The target was the YozE SAM-like domain-containing protein from Vagococcus.

Target sequence: MRNKSFHQFVQTKRNPKATDALATLAEEICQDSQFPRFSTEYNEISRYLEDSVNYVQSMDHFDVLWQQYEENT

Starting nanobody (VHH) sequence, numbered sequentially along the chain: EVQLVESGGGVVQPGGSLRLSCAASGSIFSRSLMAWYRQAPGKQRELVALITSDGLTVSADSVKGRFTISRVNAKDTVYLQMNSLRPEDTALYYCYMMQRPDGEKFQYWGQGTLVTVSS

Predicted starting complex, target first:
């Protein structure tokens, strides 16, 4: 059972000192005011990131964050 | 149909090494995220290490410095080199593959290979 949304999970991974690709994506997601903040659904978030934003350098980076999120659920 | 076949498990003494392999078939491997998970008796399955199609790796803190994930795309194979093994590494190790061809996630699991670390 998932008690935490993906956006909430990503907030726990923020590291503003880090410059690697995963940290960069995590920060962009946290700063995105239109992000689906309550979603627990991969397909909804994946489509949003592909269709509605321009800050994703590679969807592989999202997939890594998603696998980490699934480990906590 | 996609199949993932793990091998390399066995019984080893503490401090020993094993190398796990996972061969994928029935899919285009080159755009996949590959991972190893493990499940010890009485515990939930946990991520051990992952590797993206472009070679980015992430490992659990419990195995950093001891386990290394790698892939050889020409062989459709992912590996887990396990060094300095400890009794707490005893688990069933599963290969995992994920693909996202059109924004929809497809995931596949192997049958698991048993690793036992005991003196």
């Amino acid at each position: 059972m998932r008690n935490k949304s993906f956006h909430q999970f990503v907030q726990t991974k923020r590291n503003p000192k880090a410059t690697d690709a995963l940290a960069t994506l995590a920060e962009e997601i946290c700063q995105d005011s239109q992000f689906p903040r309550f979603s627990t659904e991969y397909n909804e978030i994946s489509r949003y990131l592909e269709d509605s934003v321009n800050y994703v350098q590679s969807m592989d980076h999202f997939d890594v964050l998603w696998q980490q999120y699934e480990e906590n659920t | 149909e996609v199949q993932l076949v793990e091998s390399g498990g066995g019984v080893v003494q503490p401090g020993g090494s094993l190398r796990l392999s996972c061969a994928a078939s029935g899919s285009i491997f080159s755009r996949s995220l590959m991972a190893w998970y493990r499940q010890a008796p009485g515990k939930q399955r946990e991520l051990v290490a992952l590797i993206t199609s472009d070679g980015l790796t992430v490992s659990a803190d419990s195995v950093k410095g001891r386990f290394t994930i790698s892939r050889v795309n020409a062989k459709d194979t992912v590996y887990l080199q396990m060094n300095s093994l400890r009794p707490e590494d005893t688990a069933l190790y599963y290969c995992y593959m994920m693909q996202r061809p059109d924004g929809e996630k497809f995931q596949y699991w192997g049958q698991g290979t048993l690793v036992t670390v005991s003196s």

All structures and binding effects described here were model predictions, and experiments might show otherwise.

Carrying R31D, the complex with the target was predicted to be about as stable as with the starting nanobody. Neither arginine nor aspartate at this CDR1 position made a persistent contact with the target, which probably explained the tolerance of a charge reversal. Binder framework residue L47 lost its packing against target E71 at no evident cost. The starting design remained the parent.

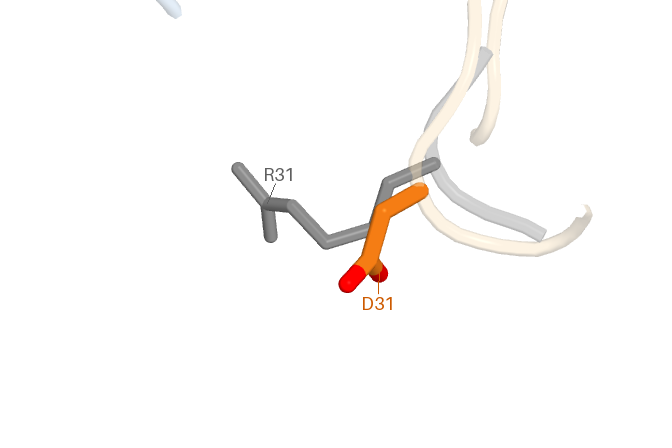
Close-up of R31D, with the old side chain in gray and the new one in orange; target residues, blue in these close-ups, were too distant to be drawn. These views use one predicted model apiece and draw its polar contacts as dashes; the text follows the consensus of the predictions, so the two can differ.

For Y96H, in CDR3, the predicted call was no appreciable effect on binding. The tyrosine had packed against target Q67 and formed a hydrogen bond with it, whereas the smaller histidine only grazed that residue. Binder L33 also ceased to pack against Q67. These losses did not explain the neutral result, although they suggested that this set of contacts contributed little on balance. Y96 was retained.

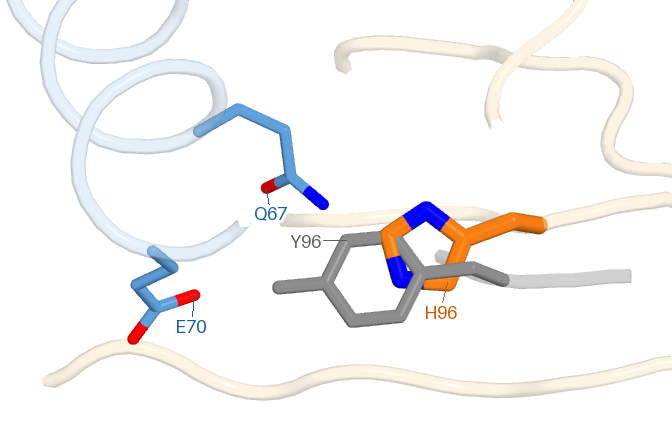
Y96H, shown with target Q67 and E70.

In summary, G103S was a predicted improvement. The CDR3 glycine had only brushed target Y42, N43, S46 and E50. Serine packed against target S46 and R47, made a backbone hydrogen bond to S46 and hydrogen-bonded to E50, while the adjacent binder residue E104 gained packing against target N43. A small hydroxyl side chain appeared well suited to this polar helical surface, where it could reach a carboxylate while adding little bulk. This candidate became the parent.

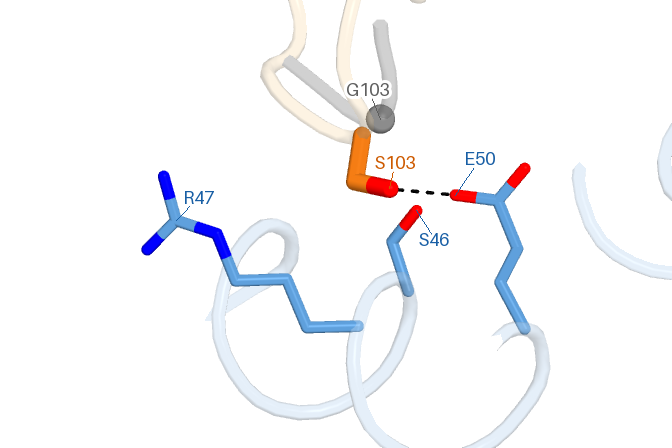
G103S, shown with target S46, R47 and E50.

The computed consequence of R100Y was weakened binding. In the parent, this CDR3 arginine formed salt bridges with target E50, D60 and D63, hydrogen-bonded to Y42 and packed against Y42 and M59. The tyrosine candidate could not be placed reliably on the target, so its contacts were unknown. A neutral aromatic ring cannot compensate a cluster of carboxylates as arginine can, making the loss of charge a likely cause. The replacement was discarded.

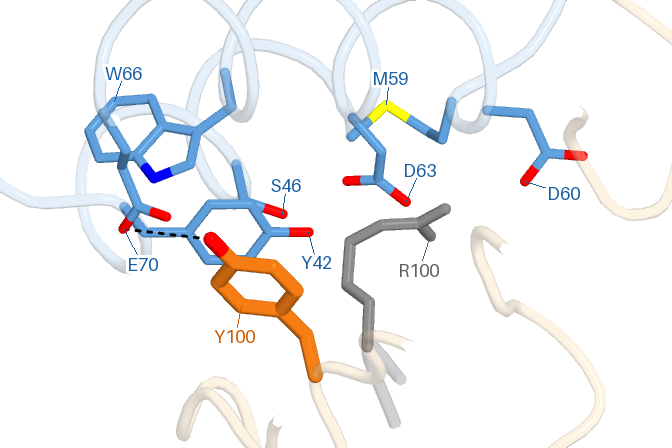
R100Y, shown with target residues including Y42, M59, D60 and D63.

When T52I was applied to the binder, predicted binding rose sharply. The CDR2 threonine had packed against target D60 alone; isoleucine kept that contact and also reached target V64. Binder L33 gained packing against V64 as well, and binder D54 no longer lay close to the like charge of target D60. The gain plausibly reflected better hydrophobic cover of the valine together with reduced electrostatic repulsion. T52I was carried forward alongside G103S.

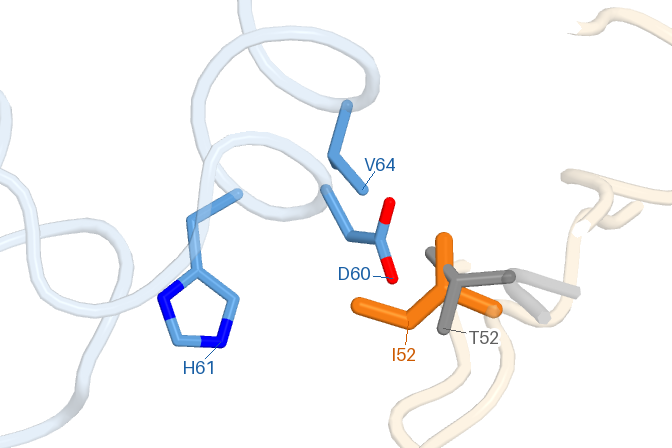
T52I, shown with target D60, H61 and V64.

Carrying K105R, the modelled complex appeared less stable than that of the parent. Both side chains at this CDR3 position packed against target Y42 and formed a salt bridge with E70, but the backbone hydrogen bond to target N43 was absent with arginine. Nearby, binder S103 lost its backbone hydrogen bond to target S46 and its packing against R47, and binder E104 no longer rested on target N43. The bulkier guanidinium group may have displaced the loop despite conserving the charge. K105 was retained.

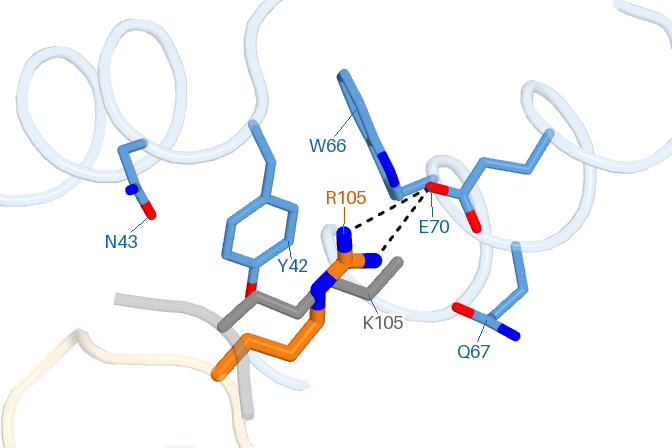
K105R, shown with target Y42, N43, W66, Q67 and E70.

For S103T, the predicted call was reduced binding. Threonine preserved the backbone hydrogen bond from this CDR3 position to target S46 and gained a hydrogen bond to R47, but no longer packed against either. The serine's hydrogen bond to target E50 gave way to simple packing, and binder K105 lost its backbone hydrogen bond to target N43. The added methyl group may have turned the hydroxyl away from the carboxylate at a closely fitted site. The parent kept its serine.

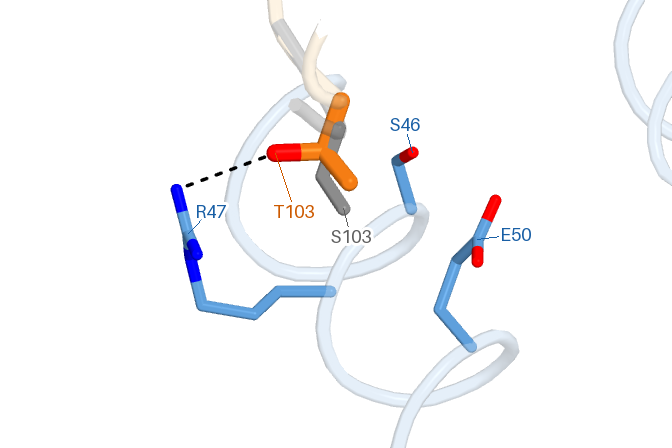
S103T, shown with target S46, R47 and E50.

In summary, I52R was a large predicted setback. The CDR2 isoleucine had packed against target D60 and V64, and no dependable binding arrangement was obtained with arginine. Although the nearby aspartate offered a possible charge partner, a long, charged side chain probably fitted poorly against the valine, where threonine had been accommodated and isoleucine preferred. The candidate was not taken further.

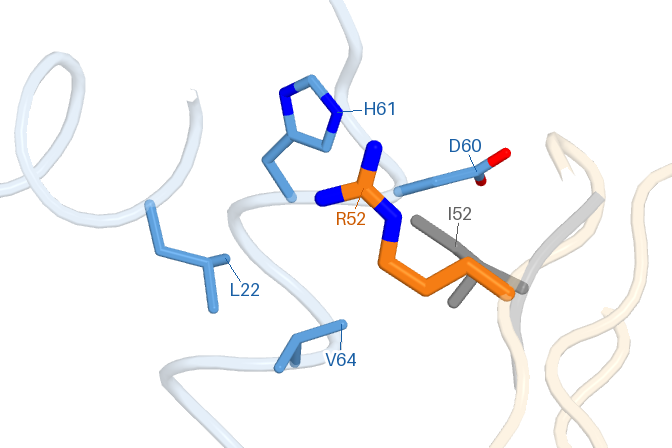
I52R laid onto the parent's pose, with target L22, D60, H61 and V64.

The consequence of L56Y was weaker predicted binding. Leucine at this CDR2 position packed against target L22, while tyrosine packed against both L22 and V64. The contacts therefore did not account for the decline. One possibility was that the larger, more polar ring suited this aliphatic patch less well, even though it touched more of it. L56 was retained.

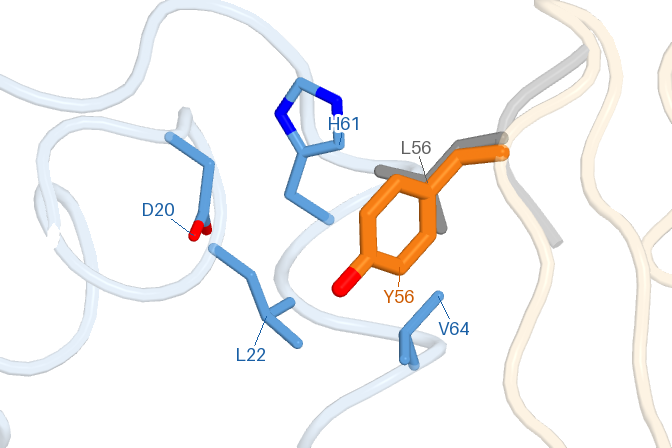
L56Y, shown with target D20, L22, H61 and V64.

When P101Y was introduced, computed binding went up. Neither proline nor tyrosine at this CDR3 position engaged the target consistently, but the neighboring contacts changed. Binder D102 gained a salt bridge and a backbone hydrogen bond with target R47, and binder S103 also hydrogen-bonded to R47. Backbone hydrogen bonds from binder S103 to target S46 and from binder K105 to target N43 were lost. The benefit was presumably indirect, with removal of the proline's backbone constraint perhaps letting the loop settle against R47. P101Y joined T52I and G103S in the parent.

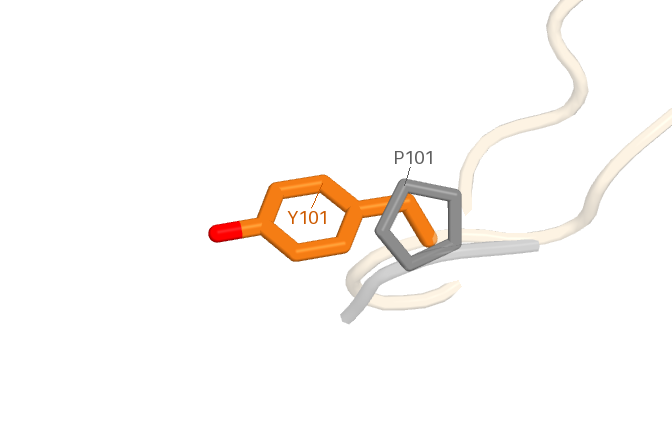
P101Y, with no target residue near enough to be drawn.

Carrying M98R, the complex was predicted to be far less stable than that of the parent. The CDR3 methionine had simply packed against target D63. Arginine packed against target D63 and Q67, hydrogen-bonded to Q67 and the D63 backbone, and formed a salt bridge with E70. Binder Y37 and L50 also gained contacts with target E71 and Q67, respectively. However, binder L33 lost its packing against Q67, and binder D102 lost its salt bridge and backbone hydrogen bond with target R47. These losses, and the cost of burying a charge near binder R100 and K105, may have outweighed the additions, though the contacts alone did not explain so large a drop. M98 was retained.

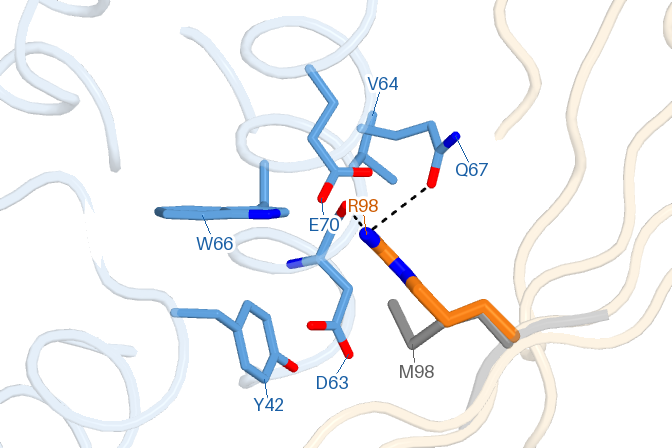
M98R, shown with target residues including D63, Q67 and E70.

For K105Y, the predicted call was a reduction in binding. Like the CDR3 lysine, tyrosine packed against target Y42 and W66, but it exchanged the salt bridge with E70 for hydrogen bonds to W66 and E70. Binder R100 lost its salt bridge with target E50 and its hydrogen bond to the M59 backbone, and binder D102 lost its backbone hydrogen bond to target R47. New packing of binder R100 against target D63 and of binder S103 against target N43 evidently did not compensate. Taken with K105R, the result suggested that both the charge and the slender shape of lysine mattered. The parent was unchanged.

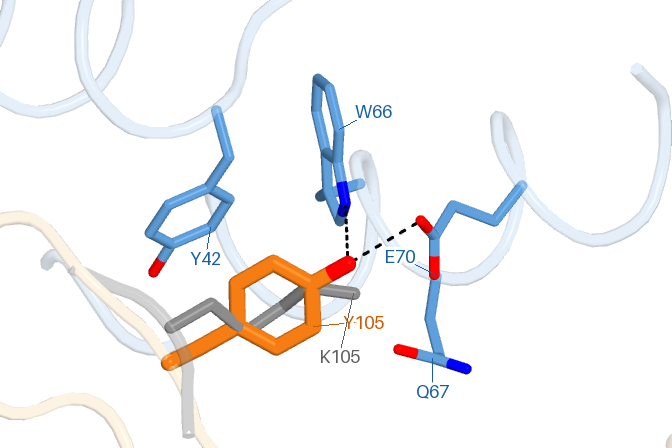
K105Y, shown with target Y42, W66, Q67 and E70.

In summary, E104R was computed to be a neutral change. The CDR3 glutamate had packed against target N43 and hydrogen-bonded to it, whereas arginine kept only the packing. The hydrogen bond from binder S103 to target R47 also disappeared. Tolerance of either charge suggested that this position was not an important electrostatic anchor. The replacement was not adopted.

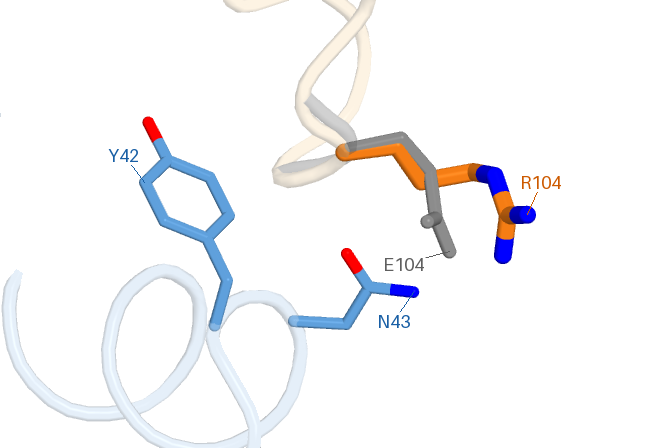
E104R, shown with target Y42 and N43.

The consequence of R31D, now made in the parent carrying T52I/P101Y/G103S, was preserved binding in the prediction. The CDR1 arginine made only marginal contact with target D60, and aspartate had no lasting partner. Elsewhere, target R47 lost its salt bridge with binder D102 and its hydrogen bond with binder S103, and binder E104 lost its hydrogen bond to target N43. Position 31 again appeared indifferent to charge reversal, and the arginine was kept.

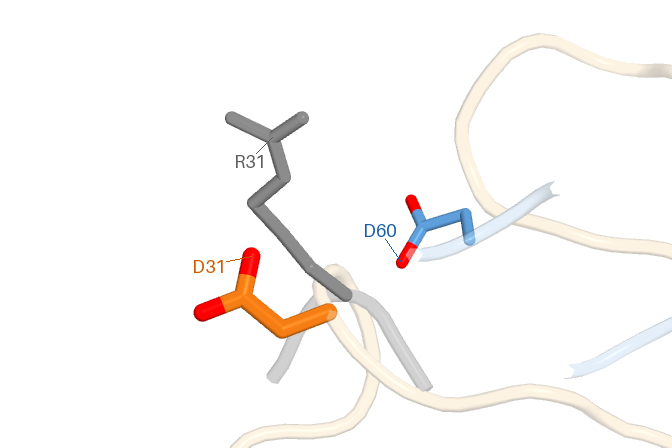
R31D, shown with target D60.

When Q107E was applied to the binder, predicted binding stayed essentially flat. Neither glutamine nor glutamate at this CDR3 position made sustained contact with the target, so the added charge was probably too remote to matter. The binder D102 salt bridge and S103 hydrogen bond to target R47 were again lost without penalty, which cautioned against attributing the benefit of P101Y to those bonds alone. Q107 was retained.

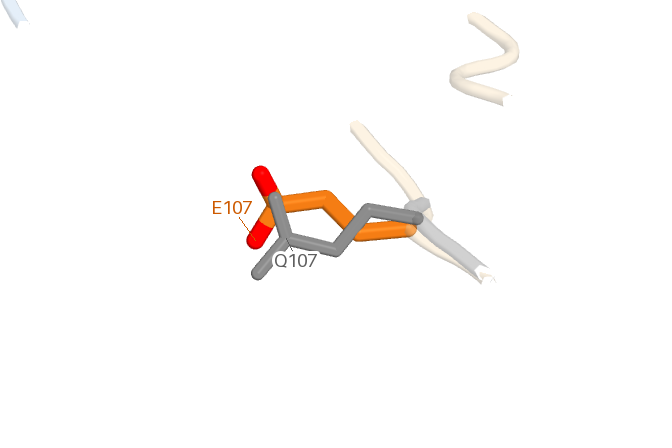
Q107E, with no target residue within drawing distance.

Carrying D54R, the modelled complex appeared less stable than that of the parent. The CDR2 aspartate had hydrogen-bonded to target H61, whereas arginine found no stable partner despite the acidic residues on that helix. Binder D102 lost its salt bridge with target R47, and binder S103 lost its hydrogen bond to R47 and its packing against target S46. Since the same R47 bonds had been lost in neutral candidates, the H61 and S46 contacts were likelier contributors to the decline. The replacement was discarded.

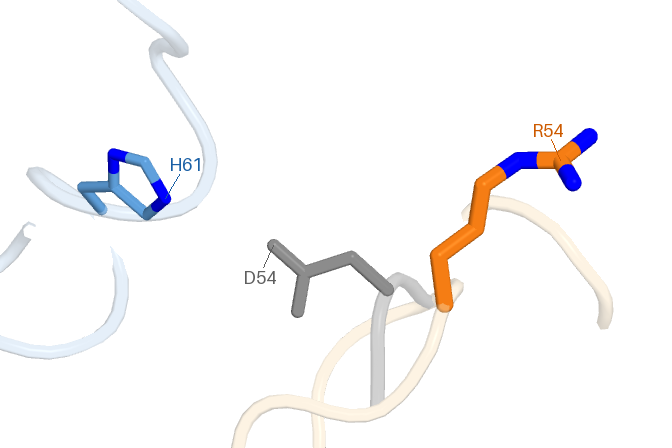
D54R, shown with target H61.

For S53Y, the predicted call was little or no change in binding. The CDR2 serine had hydrogen-bonded to target D60, which tyrosine only skimmed. Hydrogen bonds from binder D54, S103 and E104 to target H61, R47 and N43, respectively, were also lost. The contacts did not explain why this was tolerated, and the result implied that loss of the H61 bond might not by itself account for the effect of D54R. S53 was retained.

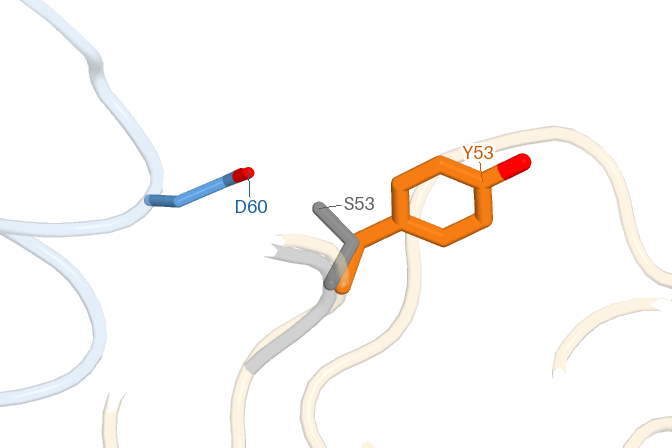
S53Y, shown with target D60.

The best design overall carried T52I/P101Y/G103S. It was predicted to bind far better than the starting nanobody, and its interface was modelled with confidence.

Final sequence: EVQLVESGGGVVQPGGSLRLSCAASGSIFSRSLMAWYRQAPGKQRELVALIISDGLTVSADSVKGRFTISRVNAKDTVYLQMNSLRPEDTALYYCYMMQRYDSEKFQYWGQGTLVTVSS

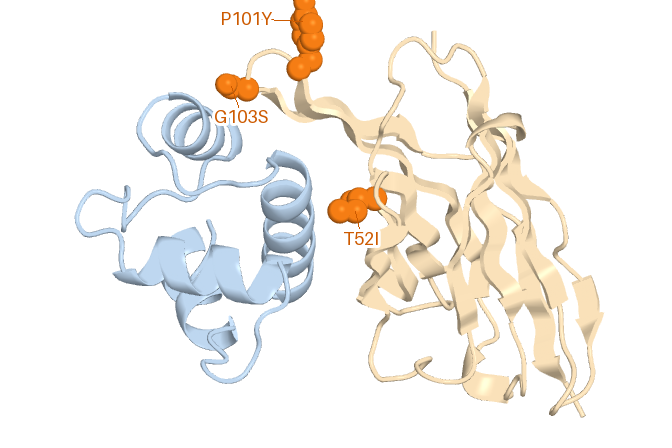
The whole final complex, with the target in pale blue, the binder in pale orange and the side chains that differ from the start as orange spheres.

Taken together, the predictions favored a binder that combined aliphatic packing with precisely placed positive charge. In CDR2, they favored a branched hydrophobic side chain at position 52 against target V64, which binder L33 and L50 also covered, along with leucine at 56 against target L22 and aspartate at 54 beside target H61. In CDR3, they favored arginine at 100 among target E50, D60 and D63, lysine at 105 against target Y42, W66 and E70, and an uncharged methionine at 98. Serine was preferred to glycine or threonine at binder position 103, next to target S46, R47 and E50, and tyrosine to proline at 101, probably through loop conformation. Framework residues Y37 and L47 contacted target Q67 and E71 but were not varied, and binder positions 31, 53, 96, 104 and 107 tolerated the replacements tried without gain.

The predictions disfavored exchanging the charge at binder position 100 or 105 for an aromatic ring, and adding bulk beyond leucine at 56, serine at 103 or lysine at 105. They also disfavored arginine at 52, 54 or 98, even though the facing target surface was acidic. Additional contacts or a generally complementary charge were not sufficient: the favored side chains appeared to be those that matched their own patch of the target in both size and chemistry.